Designing a minibinder against a cupin barrel protein from Kineococcus

The most distinctive residue at this site was a tryptophan on one of the target's strands, with a proline-rich loop and an arginine and a glutamate close by. The target was the Cupin 2 conserved barrel domain protein from Kineococcus, possibly just one domain of it, and the binder was a helical minibinder of 94 residues. Every structure and every effect on binding below was a computational prediction, and none was measured.

Target sequence: MGTGRARPAQEFAEPAGPWVPAPAPARGVWNRVLGGEGDDAALLQRYEPGGTSGTEVLRHEHWEEVYVLSGALTDLTSGVVATAGTYAFRPPGMPHGPYRSEGGWEALVTTCPAAATTRPAAAD

Starting binder: LNMDELEALVAGLVMAVKALNRILNALPEDDPARKVVAGMILDLYQQIKETLEEMISRAKKDPNITQRRIDNMEDLYNYVKKESAKLRARYFPQ

Backbone model:
């Protein structure tokens, strides 16, 4: 079913925006938006050595995909370590983390709005 | 404030700038409110620049902070400097 996302098309280009630190309680976590914004975006995410998401389990109200480019990130709840070439897909509200990276970590993260595909307007 | 707290402050200020930019871009091109909102954004940019200057100064003295982390700080600083200059030229020309 075709639901349009508001995100404009992009061709191959250098990212326009800078690396930006993630909000508290994260420490040593930086994001660079590749396109889009908020819950409809693609970004690079870096954990610096010793970086952490904080002490709380995370929950997001968007769909999220993560593809690991380099390094190692430890899920402090499960002990699972995410390394390059691994992938996570998270539905809205899924608990995950918190995370820490001793040596650093980088991934591609994409987000998609929770309601984008739940009810096509034409079907009503 | 320690380095982590300064980093969190920058993150919060950037979020505020993004919110104000959305407001600015939604205003008609000839709306006098644009200059008011632009001034608010410039004030936040100044705070971001000052905070990053302090962070960079401390980071260069700390052997535990990687060059990549310093590069991220400098990247954001240079971006904000360029954006400030563009916004000032548009709404507060000399």
């Amino acid at each position: 079913m075709g639901t349009g996302r508001a995100r404009p098309a992009q061709e191959f280009a250098e990212p326009a925006g800078p690396w930006v630190p993630a909000p508290a309680p994260a420490r040593g976590v930086w994001n660079r938006v590749l396109g889009g914004e908020g819950d409809d975006a693609a970004l690079l995410q870096r954990y610096e050595p010793g970086g952490t998401s904080g002490t709380e389990v995370l929950r997001h109200e968007h769909w999220e995909e993560v593809y690991v480019l380099s390094g190692a990130l430890t899920d402090l709840t499960s002990g699972v370590v995410a390394t390059a070439g691994t992938y996570a897909f998270r539905p809205p509200g899924m608990p995950h983390g918190p995370y820490r990276s001793e040596g650093g970590w980088e991934a591609l993260v994409t987000t998609c709005p929770a309601a984008a595909t739940t009810r096509p307007a034409a079907a009503d | 404030l320690n380095m982590d707290e300064l980093e969190a402050l920058v993150a919060g200020l950037v979020m505020a700038v993004k919110a104000l930019n959305r407001i600015l871009n939604a205003l008609p091109e000839d709306d006098p409110a644009r200059k008011v909102v632009a001034g608010m954004i410039l004030d936040l940019y100044q705070q971001i620049k000052e905070t990053l200057e302090e962070m960079i100064s401390r980071a260069k003295k700390d052997p535990n902070i990687t060059q990549r982390r310093i590069d991220n700080m400098e990247d954001l600083y240079n971006y904000v400097k360029k954006e400030s200059a563009k916004l000032r030229a548009r709404y507060f020309p000399q």

The binder began with helices 1 and 3 against the target. On helix 1, D4 formed a salt bridge with target R27, and E7 hydrogen-bonded to that tryptophan, W30, and to the backbone of target G28. Binder A8, V10, A11, V14 and M15 lined the target loop from V20 to A24. On helix 3, R68, R69, N72 and M73 covered the patch formed by target W19, W30, R46 and E48, while D75, L76 and Y79 gathered around target P18. A script chose the replacements, making each set on the best design so far, which I call the parent sequence.

Trial 1 made D4K, A8D and M15Y on helix 1. If I had to sum up the prediction in a word, it would be worse, and by a lot. D4 had paired with target R27, A8 had touched target A24, and M15 had rested on target P23. The variant could not be placed reliably on the target. A lysine facing an arginine plausibly turned attraction into repulsion, though the other replacements may have contributed.

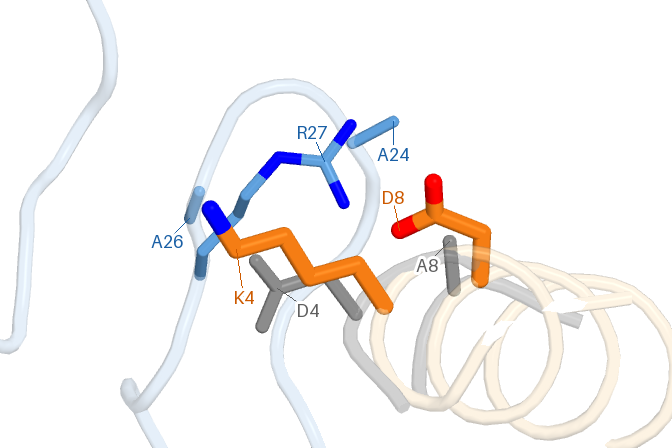
D4K and A8D beside target A24, A26 and R27, with old side chains in gray, new ones in orange and target residues in blue. Throughout, dashed lines are the polar contacts of just the one model drawn; the description keeps to bonds found in a majority of the models.

Carrying R69K and K82R in trial 2, the binder was predicted to attach more firmly. R69 had lain against target E48, and K69 kept that contact while also reaching target W30. Position 82 had no lasting contact before or after, and binder A8 lost touch with target A24. The lysine's methylenes may have fitted well against the indole ring, but neither replacement was tested alone. Both entered the parent sequence.

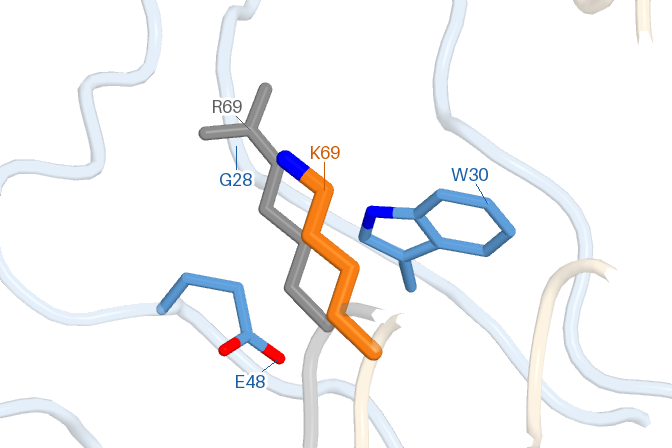
R69K with target G28, W30 and E48.

In trial 3, K69M, N72S and L76K lowered predicted binding sharply. K69 had touched target W30 and E48, N72 had sat against target W19 and W30, and L76 had covered target P18. No dependable binding mode emerged. My guess was that serine left a gap by the tryptophans and lysine brought charge to a nonpolar contact.

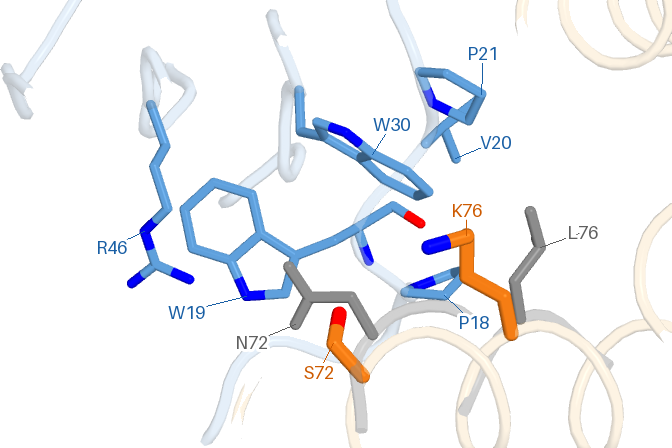
L76K and N72S laid onto the parent's pose, near target P18, W19, W30 and R46.

Trial 4 combined E7N, K69R and M73D, which made the modelled interaction much weaker than that of the parent sequence. N7 still touched target P21 but lost the glutamate's hydrogen bonds to target G28 and W30. D73 only grazed W30, where methionine had packed, and R69 touched W30 but not target E48. Binder A11 gained target P23. The likely cost was the loss of both polar and nonpolar partners for the tryptophan.

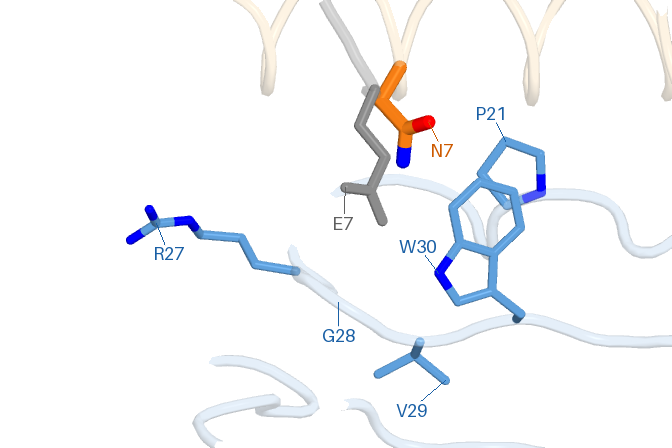
E7N among target P21, R27, G28, V29 and W30.

For trial 5, with A11M, K69R and L76M, the short verdict on predicted binding was far worse. A11 had sat against target P21, K69 against W30 and E48, and L76 against P18. The new complex was too uncertain to read contacts from. Since the starting binder had docked with R69, I suspected the other two, perhaps because methionine needed more room than position 11 offered.

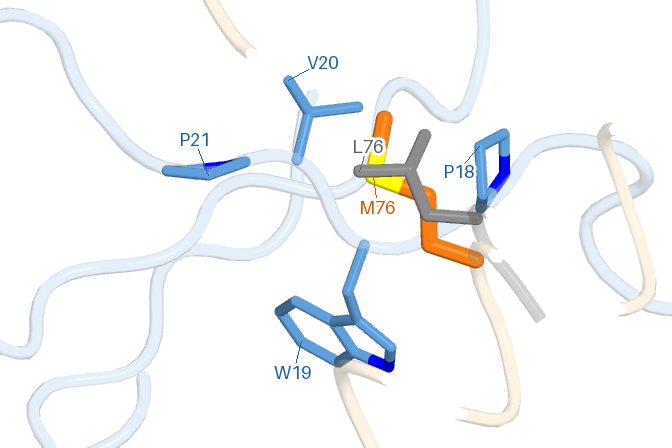
L76M beside target P18, W19, V20 and P21.

With M15I, N72I and L76I in trial 6, the binder was expected to hold far less firmly. The old side chains had met target P23, the W19 and W30 pair, and P18, respectively, and the variant found no convincing position. Isoleucine branches close to the backbone, so it may have fitted these surfaces poorly despite being hydrophobic.

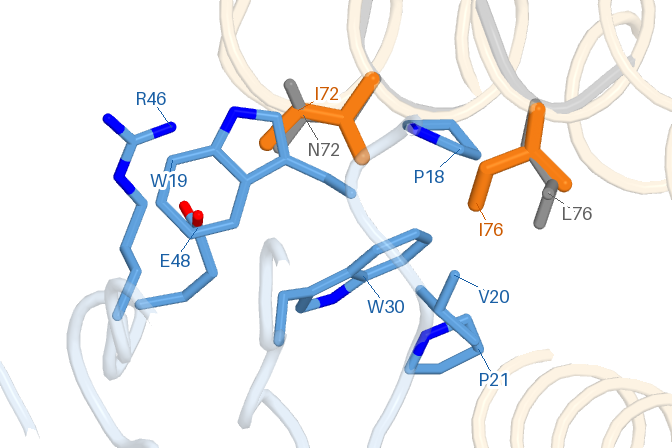
L76I and N72I superimposed on the parent's pose, with target P18, W19, W30, R46 and E48.

Trial 7 brought K69M, N72W and Y79W, and here computed binding stayed about steady. M69 kept the lysine's contacts, and W79 remained on target P18. W72 retained target W19 and W30 and extended to R46 and E48, while binder E7 stopped packing against W30. There was evidently room for a large side chain at 72, although gains and losses may have cancelled. The parent sequence was kept.

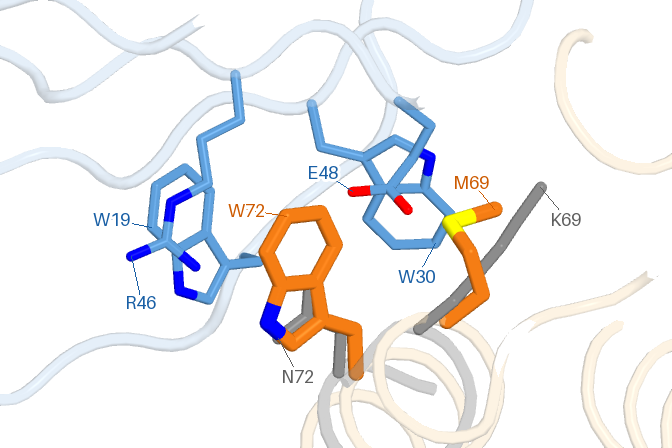
N72W and K69M with target W19, W30, R46 and E48.

Relative to the parent sequence, A11F and L76H in trial 8 made the predicted interaction much weaker. Alanine and leucine had given target P21 and P18 simple aliphatic partners, and with rings in their place the binder had no well-defined pose. Crowding at 11 or added polarity at 76 could each have been responsible.

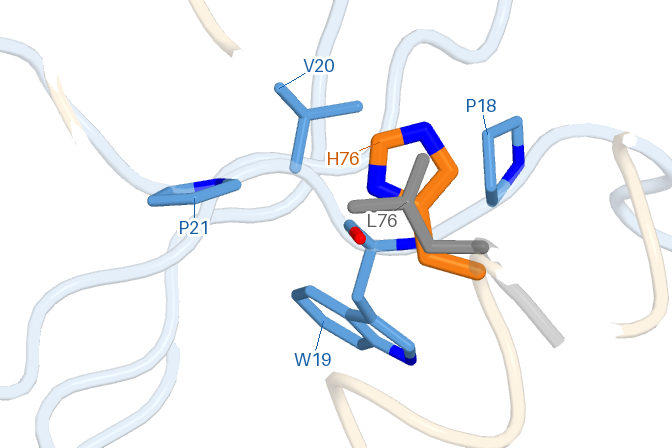
L76H next to target P18, W19, V20 and P21.

Trial 9 tried R68Q, D75K and Y79F, and I would sum up that prediction as much worse. Q68 stayed against target R46 and removed the clash of like charges there, but gave up the salt bridge to target E48. D75 had only brushed target P18, whereas K75 put a positive charge near target R32. F79 stayed on P18, and binder E7 and K69 both lost their packing against target W30. The charge changes seemed the likelier culprits.

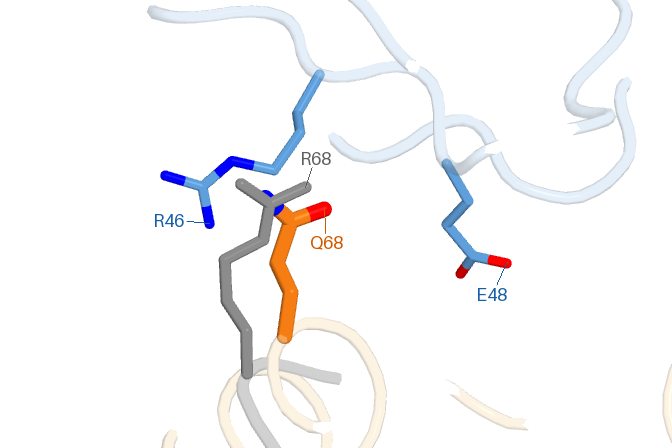
R68Q with target R46 and E48.

Carrying D4E, A11I and D75R in trial 10, the binder was predicted to attach much less firmly. In the parent, D4 had paired with target R27, A11 had met P21, and D75 had lain at the edge of P18. No trustworthy pose was available for comparison. Two earlier suspects recurred, though: bulk at 11, and a positive charge at 75 that target R32 might repel.

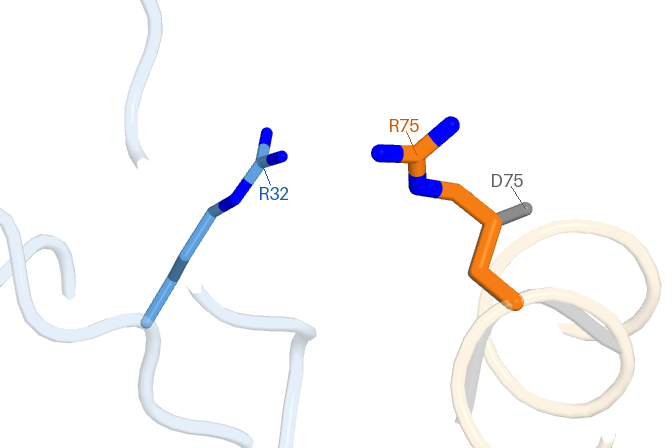
D75R laid onto the parent's pose beside target R32.

In trial 11, D4E, V14A and N72K lowered modelled binding steeply. E4 preserved the salt bridge to target R27, but A14 hardly reached target V20, which valine had covered. K72 kept both tryptophan contacts and paired with target E48, at the price of approaching positively charged target R46. Binder E7 lost its packing on target P21 and W30 and its hydrogen bond to G28. New contacts from binder A11 to target P23 and binder L76 to target V20 apparently did not compensate.

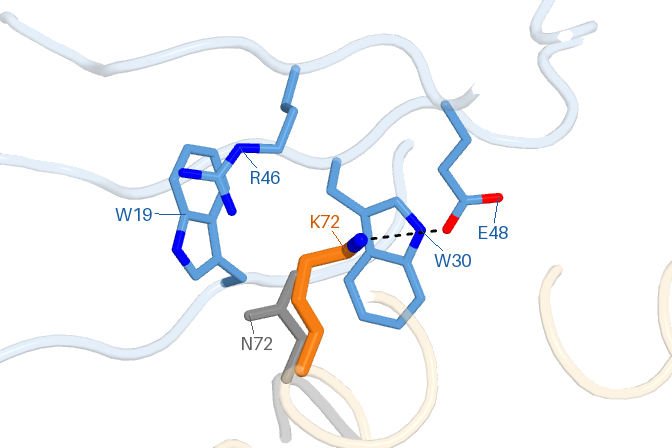
N72K among target W19, W30, R46 and E48.

Trial 12 introduced M73I, L76F and Y79H, making the computed interaction far weaker than the parent's. M73 had leaned on target W30, and L76 and Y79 had shared target P18. The variant's placement was unreliable, so I could only infer that the new shapes suited this face of helix 3 badly.

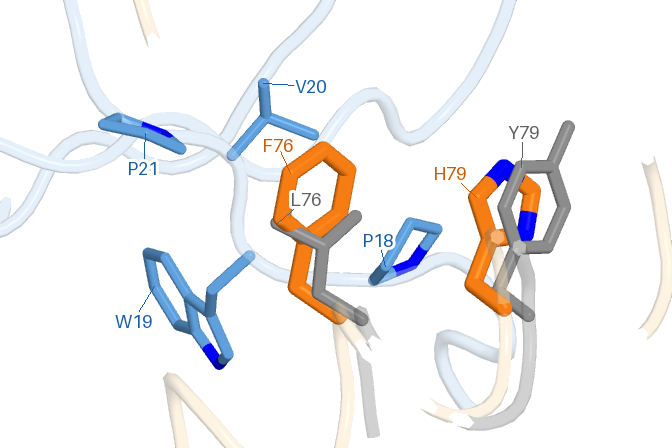
L76F and Y79H near target P18, W19, V20 and P21.

Trial 13 paired E7R with A11M, and the prediction, put briefly, was far worse. Both original residues had touched target P21, and E7 had supplied hydrogen bonds to target G28 and W30. The binder again lacked a credible pose. An arginine side chain cannot accept hydrogen bonds as a carboxylate does, which offered one explanation, and enlarging A11 offered another.

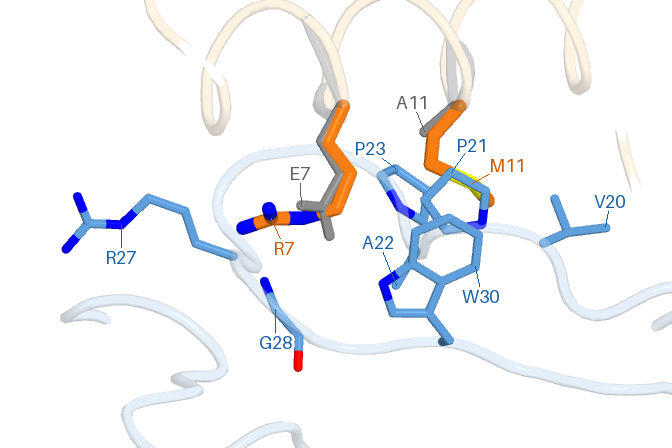
E7R and A11M overlaid on the parent's pose, with target P21, P23, G28 and W30.

With A19E, R58Q and N72M in trial 14, the binder was expected to attach far more firmly. Binder positions 19 and 58 made no persistent target contact in either form. M72 kept the asparagine's contacts with target W19 and W30 and added R46 and E48. Elsewhere, binder A11 picked up target P23, T66 packed against target P49, and R68 hydrogen-bonded to the backbone of target Y47. A flexible, uncharged chain plausibly settled across the rings without the bulk of tryptophan or the charge of lysine, though N72M was never isolated. All three replacements entered the parent sequence.

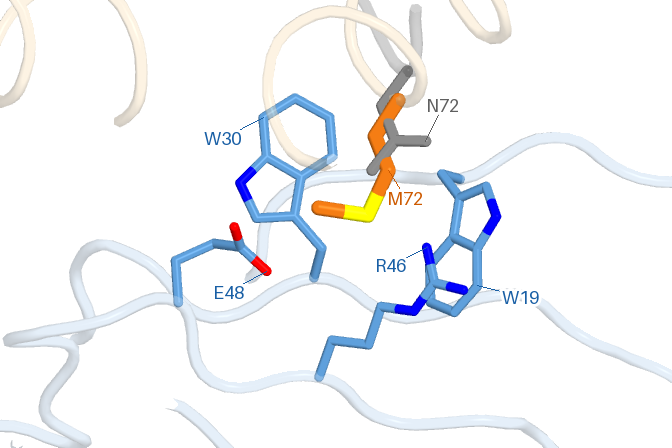
N72M with target W19, W30, R46 and E48.

Trial 15 made M72L and Y79V, and here predicted binding fell a long way. L72 touched the two tryptophans but no longer reached target R46 or E48, while V79 remained on target P18. Binder T66 lost its hydrogen bond to E48, and binder E7 lost its packing on target P21 and W30 and sat near the like charge of E48. Binder K69 did gain a salt bridge to E48. This suggested that reach mattered at 72, although the smaller residue at 79 could have shared the blame.

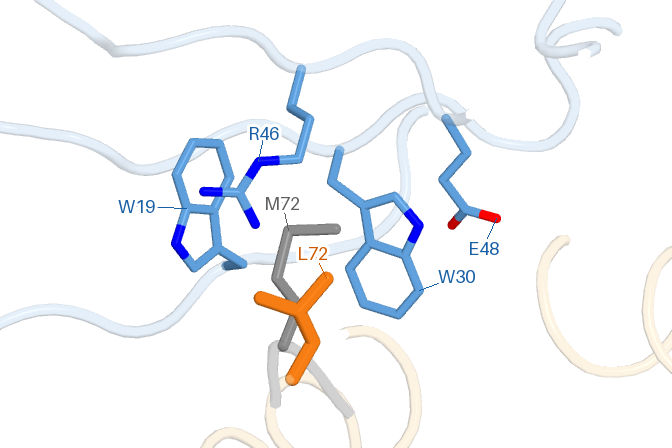
M72L with target W19, W30, R46 and E48.

Relative to the parent sequence, M15Q and T66V in trial 16 made the modelled interaction weaker. M15 had covered target P23, and T66, in the loop before helix 3, had hydrogen-bonded to target E48 and touched P49. Neither new residue held a contact. Binder A11, R68 and K69 also lost their links to target P23, Y47 and W30, respectively. Valine lacks threonine's hydroxyl and glutamine is more polar than methionine, so either could have loosened the fit.

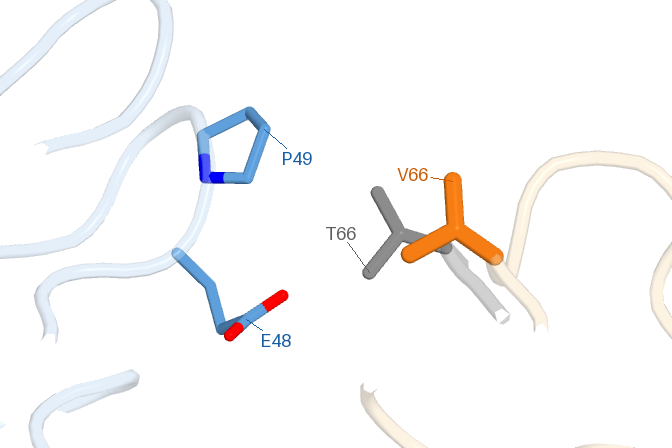
T66V beside target E48 and P49.

Trial 17 tested V14Y and T66Y, and my one word for the predicted effect would be neutral. Y14 stayed on target V20, while Y66 gave up the threonine's contacts. Binder R68 lost its bonds to target Y47 and E48, and binder E7 lost its packing on target W30 and came near E48. New salt bridges from binder K69 to target E48 and binder D75 to target R32 may have offset this. Neither replacement was carried forward.

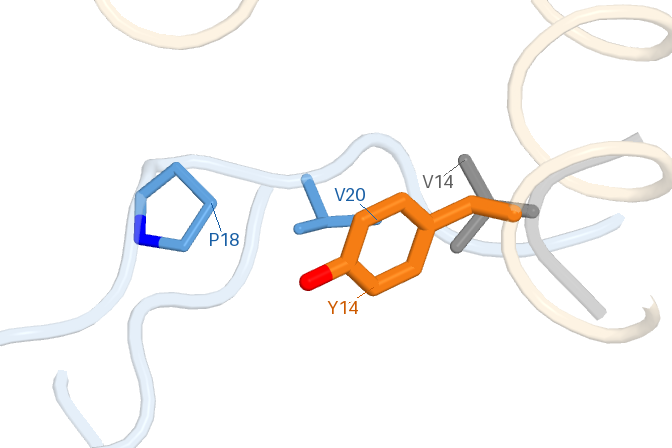
V14Y beside target P18 and V20.

The best design overall came from trial 14 and carried A19E, R58Q, R69K, N72M and K82R. It was predicted to bind far better than the start, with a confidently modelled interface.

Final binder: LNMDELEALVAGLVMAVKELNRILNALPEDDPARKVVAGMILDLYQQIKETLEEMISQAKKDPNITQRKIDMMEDLYNYVKRESAKLRARYFPQ

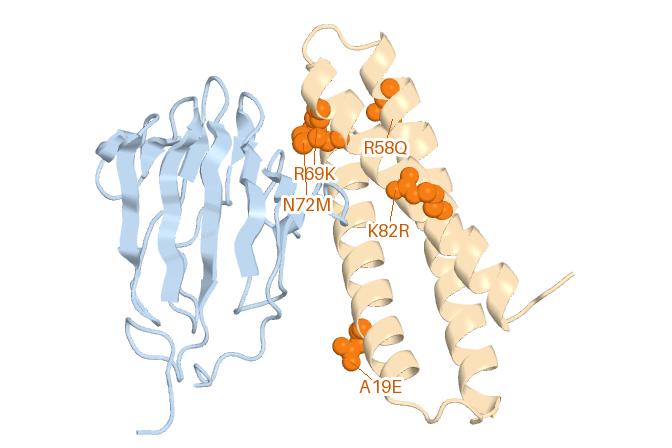
The whole final complex, with the target in pale blue, the binder in pale orange and side chains that differ from the start as orange spheres.

Taken together, the predictions favored a binder that surrounded target W30 and lay close along the proline-rich loop. On helix 3, that meant a long, flexible, uncharged residue at 72, with methionine spanning target W19, W30, R46 and E48, supported by K69 and M73 on W30. Binder L76 and an aromatic residue at 79 covered target P18, and D75 hydrogen-bonded to the backbone of target W19. Binder T66 and R68 gave target E48 polar partners, though that network seemed able to rearrange. On helix 1, the favored pattern was an acid at 4 for target R27, glutamate at 7 for the G28 backbone, alanine at 11 against P21 and P23, and hydrophobic surface at 10, 14 and 15.

The predictions argued against enlarging binder A11, replacing E7, M73 or L76, putting positive charge at 4, 72 or 75 near the target's arginines, and using short or branched side chains at 72. Because every trial changed several residues at once, each of those warnings remained an inference from combinations.